Scientist: The target is a transposase, possibly just one domain of it: MQCTTVTNEVYGPYNAQLGRRAADGNIWLGRTLVFRIIDDRVYSMHEQYLGRLKYGMAMTDRGELIFVVR

The starting design is an 89-residue minibinder: MSEEERRAFEEKARAFEEMERFVERVERAVRSGEVPREEVEDPLRAVRSNAEEVRKAIEAGDLRALSRAFFIYRIIFAAVRENYEEAVQ

Predicted complex (target, then binder):
């Protein structure tokens, strides 16, 4: 089965695709950087801190899901 | 809902409608051949999917749901706009 397969596909809280995690560790949608990841911190494309990425889940500090990496 | 909350709701709904008009313009540009589909297809697919949740929140009159859905939608919309602007240069 595919439970251990890593696709690097990124989905939002509504299961809509938000892009793919590239080799640089950041998340791109097409040619646009949409999330920058530094260590475990998630930033917007305008460098605004959004939350933390842990265990494939990015959440705000209030526990709101931003995206998941599969 | 307070007056402040109603105003915030209306501002988000209006901004969403303006962004949706831009997305429709991009889609027309693709159909007309003005922009190659490959230049914008990934962000277009994503923005269409995210728009569904924004519309549901607007129809429900639910500011919390709208705020969450529109936050994500704005990020994807920015990708649509940037890819489109790059494609028409």
């Amino acid at each position: 089965m595919q439970c251990t397969t890593v696709t690097n596909e990124v989905y939002g809280p509504y299961n809509a695709q938000l892009g793919r995690r590239a080799a640089d560790g950041n998340i791109w949608l097409g040619r646009t950087l949409v999330f920058r990841i530094i260590d475990d911190r998630v930033y917007s494309m305008h460098e605004q801190y959004l939350g933390r990425l842990k265990y494939g889940m990015a959440m705000t500090d209030r526990g709101e899901l931003i995206f998941v990496v599969r | 809902m307070s007056e402040e909350e109603r105003r915030a709701f209306e501002e988000k709904a209006r901004a969403f409608e303006e962004m949706e008009r831009f997305v429709e313009r991009v889609e027309r540009a693709v159909r007309s051949g003005e922009v190659p589909r490959e230049e914008v297809e990934d962000p277009l697919r994503a923005v269409r999917s995210n728009a569904e949740e924004v519309r549901k929140a607007i129809e429900a009159g639910d500011l919390r749901a709208l705020s969450r859905a529109f936050f994500i939608y704005r990020i994807i919309f920015a990708a649509v706009r940037e890819n489109y602007e790059e494609a028409v240069q």

How does it sit?

Colleague: Every structure and binding effect here is computed, not measured. The binder docks through its second and third helices. Its Ile72, Ile75 and Ile76 cover the target's hydrophobic Pro13, Leu18, Leu29 and Phe35. Binder Asn83 hydrogen-bonds to target Thr32, while binder Glu39 and Glu86 form salt bridges with target Arg31.

Scientist: Does mutating the binder with p.Pro43Ile and p.Asn83His improve or worsen binding?

Colleague: It is predicted to worsen it. Originally, binder Pro43 rests on target Leu29, and Asn83 bonds to target Thr32. The mutant cannot be placed reliably, so its contacts are unknown and neither mutation can be singled out.

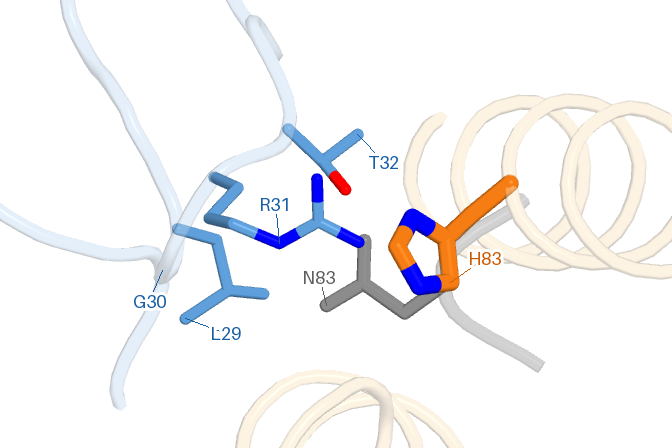
Close-up of p.Asn83His, with the old side chain gray, the new one orange, and target residues including Arg31 and Thr32 blue. These views use one predicted model apiece and draw its polar contacts as dashes; the text goes by what most predictions agree on, which may be fewer bonds.

Scientist: Are p.Ile72Lys and p.Ile76Lys likely to be harmful?

Colleague: Yes, likely very harmful. The isoleucines cover target Pro13, Leu18 and Leu29, whereas the mutant finds no convincing position. Burying two charges against that nonpolar surface is probably costly.

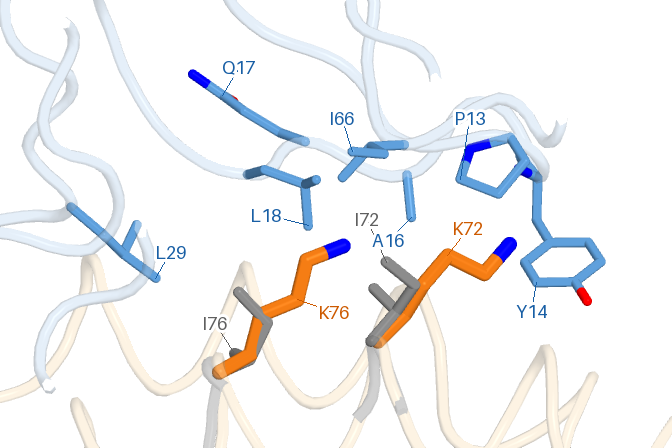
Mutations p.Ile72Lys and p.Ile76Lys, overlaid on the earlier pose, with target Pro13, Leu18 and Leu29.

Scientist: Would p.Ala79Glu with p.Glu86Asp compromise the binder's hold?

Colleague: Yes, severely, by prediction. Binder Ala79 sits against target Thr32, and Glu86 pairs with target Arg31. The new arrangement is uncertain, but glutamate may crowd the interface, and the shorter aspartate may miss the salt bridge.

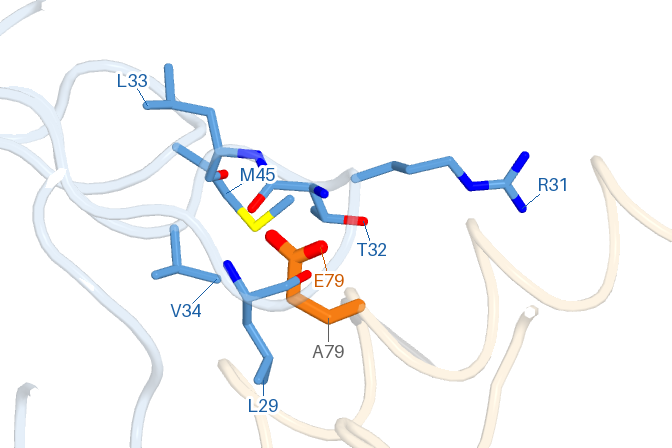
Mutation p.Ala79Glu, overlaid on the earlier pose, with target Thr32, Val34 and Met45.

Scientist: Do p.Glu53Gly and p.Ala65Ile improve or worsen binding?

Colleague: They improve predicted binding, making this mutant the running best. Binder Glu53 leans on target Tyr14 and Ala65 grazes it, yet neither replacement keeps a steady contact. Elsewhere, binder Arg68, Phe71 and Glu82 gain contacts with target Glu64, Gln48 and Thr32 respectively, while Ile72 leaves target Pro13. The benefit may be indirect.

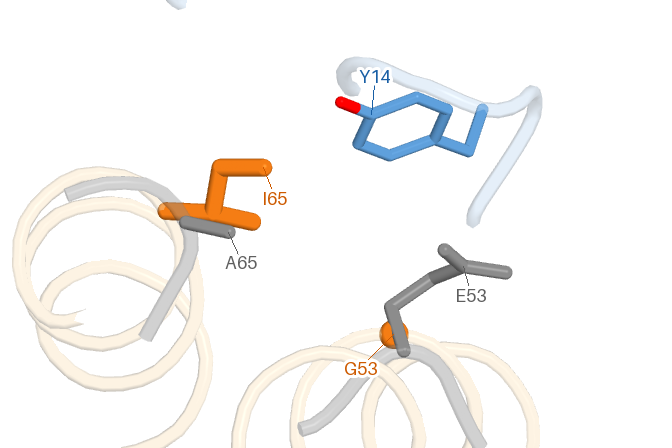
Mutations p.Glu53Gly and p.Ala65Ile beside target Tyr14.

Scientist: Is p.Asn83Asp likely to harm binding?

Colleague: Yes, a large loss is predicted. Binder Asn83 hydrogen-bonds to target Thr32 and the backbone of target Arg31; aspartate only brushes them. Binder Glu82 also loses its bond to that threonine. Aspartate matches asparagine in size but is charged and lacks its hydrogen-bond donor, which suggests the amide matters.

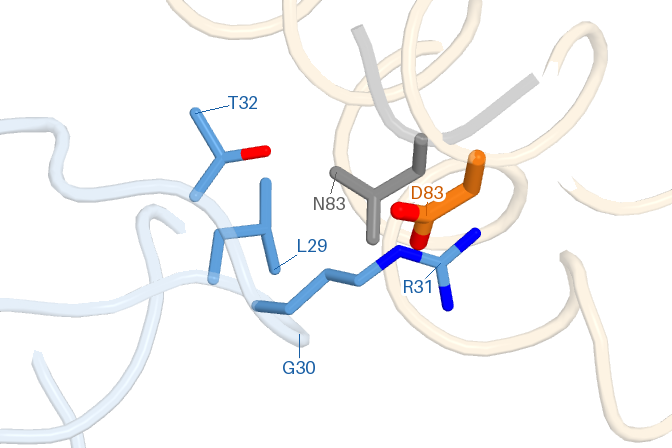
Mutation p.Asn83Asp beside target Arg31 and Thr32.

Scientist: Would p.Ser49Ile together with p.Asn83Asp loosen the hold?

Colleague: Yes, the expected hold is far weaker than the running best's. Binder Ser49 bonds to the backbone of target Gln17, which an isoleucine side chain cannot do. No dependable placement emerges, though, and the aspartate alone could explain the loss.

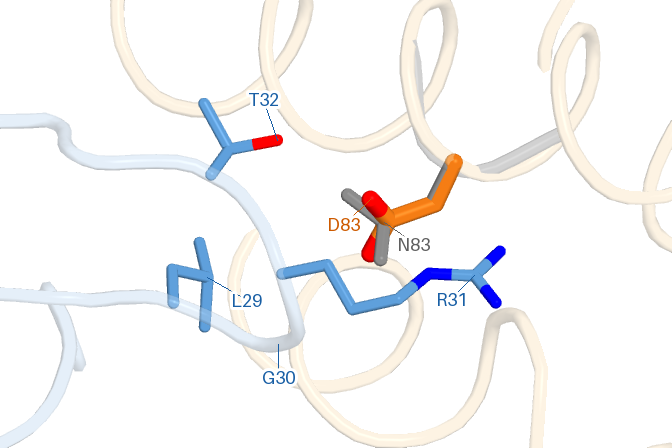
Mutation p.Asn83Asp, overlaid on the earlier pose, with target Arg31 and Thr32.

Scientist: Can you tell me whether p.Ala46Leu improves or worsens binding?

Colleague: It greatly worsens modelled binding. Binder Ala46 nestles against target Gln17 and Leu29, and with leucine the docking becomes uncertain. The gap probably has too little room for a larger side chain, even a hydrophobic one.

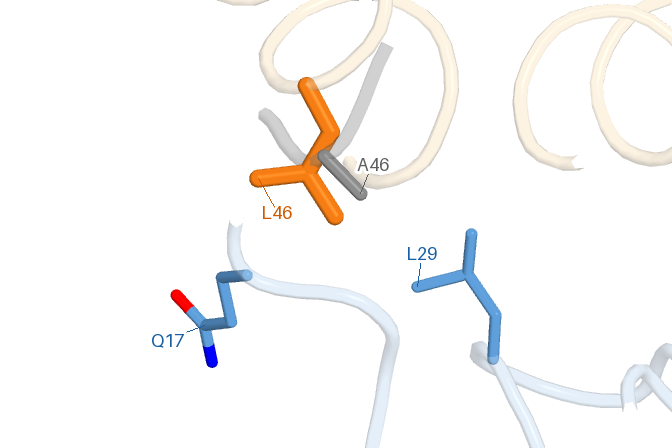
Mutation p.Ala46Leu beside target Gln17 and Leu29.

Scientist: Are p.Ala78Leu and p.Glu82Asn likely to do harm?

Colleague: Yes, harm is predicted. Binder position 78 moves from target Met45 to His46, while position 82 trades its hydrogen bond with target Thr32 for contact with that methionine. Binder Asp42 gains target Gly30, but contacts with target Glu64, Gln48 and Val34 disappear. Those losses along the third helix may outweigh the gains.

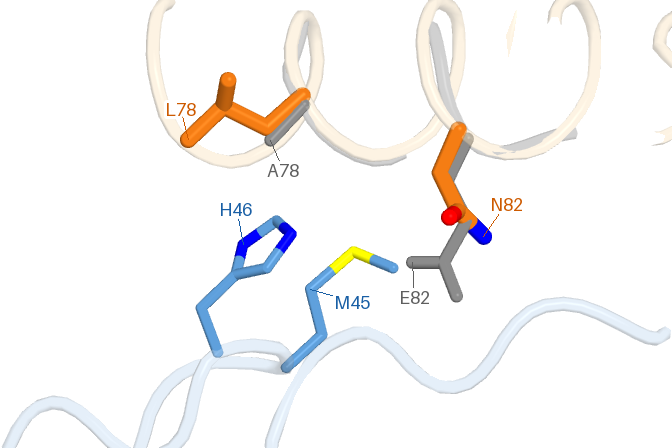
Mutations p.Ala78Leu and p.Glu82Asn near target Met45 and His46, with the old binder overlaid on the new pose.

Scientist: Would p.Asn50Leu compromise the hold?

Colleague: Unlikely; the hold is predicted to tighten, and this becomes the running best. Binder Asn50 hydrogen-bonds to the backbone of target Gln17, whereas leucine lies against target Ala16. The binder shifts, bringing its Ile72 onto target Pro13 and Ile66, and its Ile75 onto the target's own Leu50. Some contacts with target Leu29, Gln48 and Val34 go, but the new hydrophobic fit apparently more than compensates.

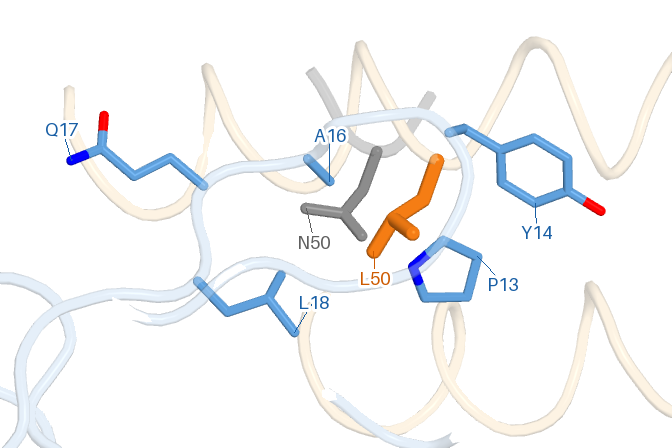
Mutation p.Asn50Leu beside target Ala16, Gln17 and Leu18.

Scientist: Is binding better or worse with p.Ile75Trp and p.Asn83Tyr?

Colleague: Far worse, as computed. Binder Ile75 touches target Phe35 and Leu50; tryptophan keeps the leucine but exchanges the phenylalanine for target Ser44 and Gln48. Tyrosine loses the bond to target Thr32 and finds no lasting partner. Either change could be responsible, and binder Ala46 regaining target Leu29 does not make up for them.

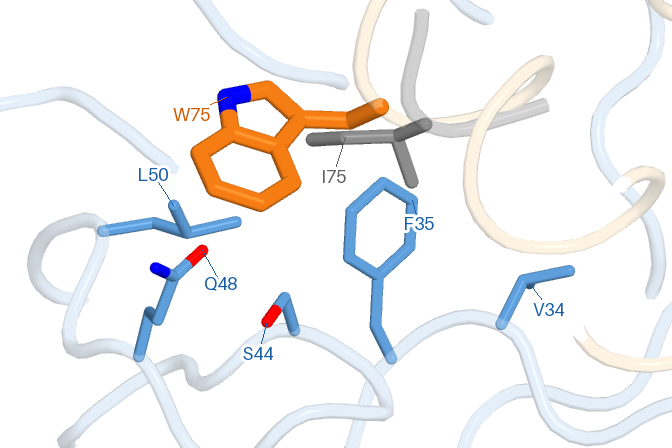
Mutation p.Ile75Trp among target Phe35, Ser44, Gln48 and Leu50.

Scientist: Are p.Ala79Ser and p.Glu82Trp likely to be harmful?

Colleague: Yes, weaker binding is expected. Binder position 79 only skims the target with either residue. Tryptophan keeps Glu82's contact with target Met45 but loses its hydrogen bond to target His46, and binder Pro43 leaves target Leu29. Those losses may explain the decline.

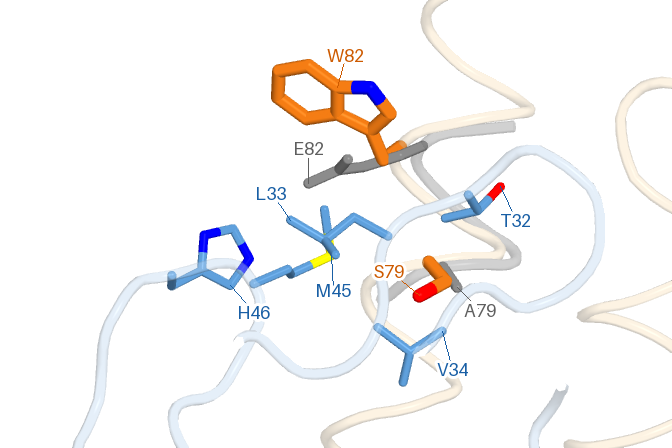
Mutations p.Ala79Ser and p.Glu82Trp near target Thr32, Met45 and His46.

Scientist: Would p.Pro43Arg with p.Ala46Asn weaken the hold?

Colleague: Yes, sharply, in the prediction. Binder Pro43 rests on target Leu29, and Ala46 lightly touches the same patch. The mutant's contacts are unresolved, but larger, polar side chains plausibly suit this close, nonpolar spot poorly.

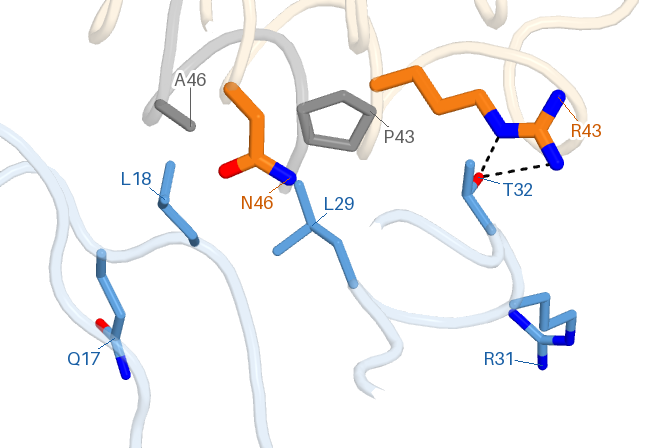
Mutations p.Pro43Arg and p.Ala46Asn near target Gln17, Leu18 and Leu29.

Scientist: Do p.Ser49Val and p.Glu82Gln improve or worsen binding?

Colleague: They are predicted to improve it, and both join the running best. Valine keeps serine's contact with target Ala16. Glutamine stays on target Met45 without the bond to target His46, and binder Ile76 loses target Val34. Valine may suit its nonpolar neighbor better, but the contacts do not clearly explain the gain.

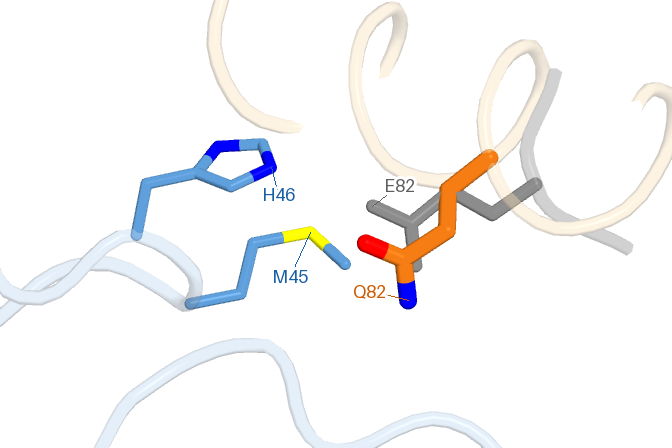
Mutation p.Glu82Gln beside target Met45 and His46.

Scientist: Are p.Leu50Phe and p.Ile72Glu likely to hurt binding?

Colleague: Yes, the predicted damage is large. Binder Leu50 meets target Ala16, and Ile72 meets target Pro13 and Ile66; the mutant has no trustworthy docking. As with lysine, a charge at position 72 is a plausible cause, although phenylalanine's bulk could contribute.

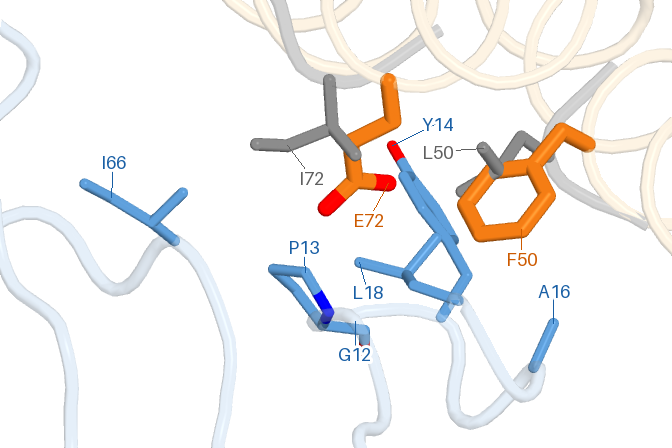
Mutations p.Leu50Phe and p.Ile72Glu near target Pro13, Ala16 and Ile66.

Scientist: Would p.Ala79Val compromise the hold?

Colleague: Unlikely; the modelled hold stays about the same, so the running best keeps alanine. Binder Ala79 touches target Met45, and valine adds target Thr32 and Val34. There seems to be room for it, but extra contact brings no clear benefit.

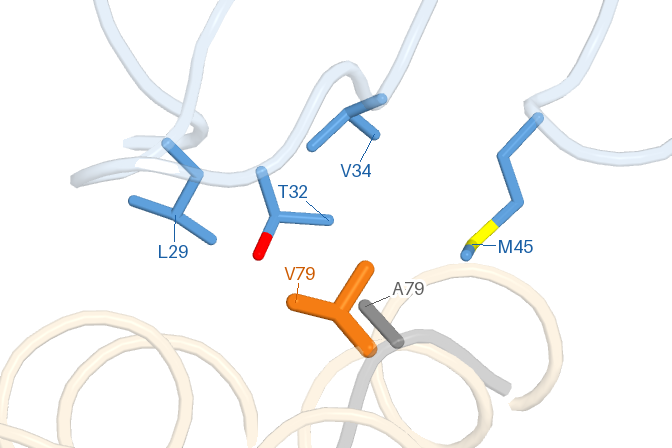
Mutation p.Ala79Val among target Thr32, Val34 and Met45.

Scientist: Do p.Pro43Lys and p.Leu50Val improve or worsen binding?

Colleague: They greatly worsen predicted binding. Binder Pro43 now only grazes target Leu29, while binder Leu50 rests on target Ala16. Where the mutant sits is unclear. Valine may reach too little of the target, or replacing proline may alter the helix's shape.

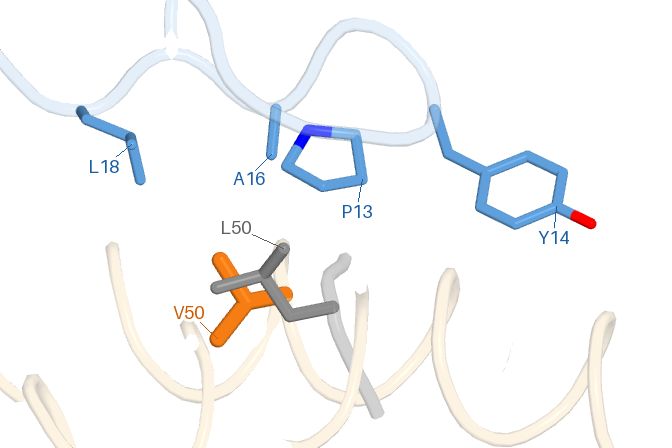
Mutation p.Leu50Val near target Pro13, Ala16 and Leu18.

Scientist: Which design is best overall?

Colleague: The one carrying p.Ser49Val, p.Asn50Leu, p.Glu53Gly, p.Ala65Ile and p.Glu82Gln. It is predicted to bind far better than the start, with a confidently modelled interface.

Its sequence is: MSEEERRAFEEKARAFEEMERFVERVERAVRSGEVPREEVEDPLRAVRVLAEGVRKAIEAGDLRILSRAFFIYRIIFAAVRQNYEEAVQ

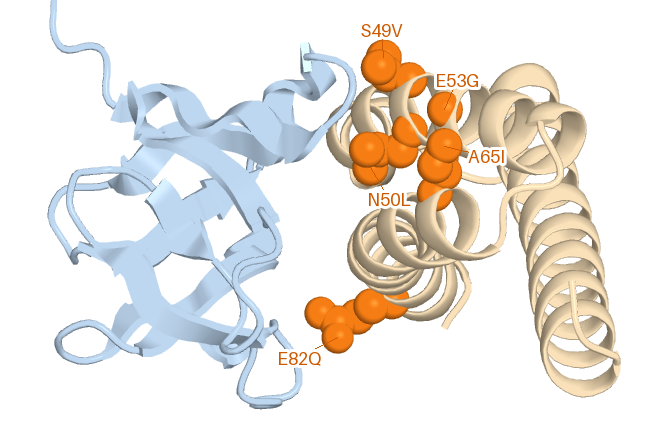
The whole final complex, with the target pale blue, the binder pale orange, and side chains that differ from the start as orange spheres.

Scientist: What does this target want from a binder?

Colleague: The predictions favor a hydrophobic center: binder Phe71, Ile72, Ile75 and Ile76 against target Pro13, Leu18, Phe35, Leu50 and Ile66. Beside it, binder Val49 and Leu50 cover target Ala16, though only the leucine's benefit is isolated. They also favor asparagine at binder position 83, bonded to target Thr32, and a small residue at 46. Near target Met45, alanine or valine fits binder position 79, and glutamine fits 82. Salt bridges join binder Glu39 and Arg68 to target Arg31 and Glu64, but their worth is untested.

The predictions argue most directly against aspartate at binder position 83 and leucine at 46. From paired mutations, and so less certainly, they also discourage charges at 72, 76 or 79, rings at 83, and replacing Pro43.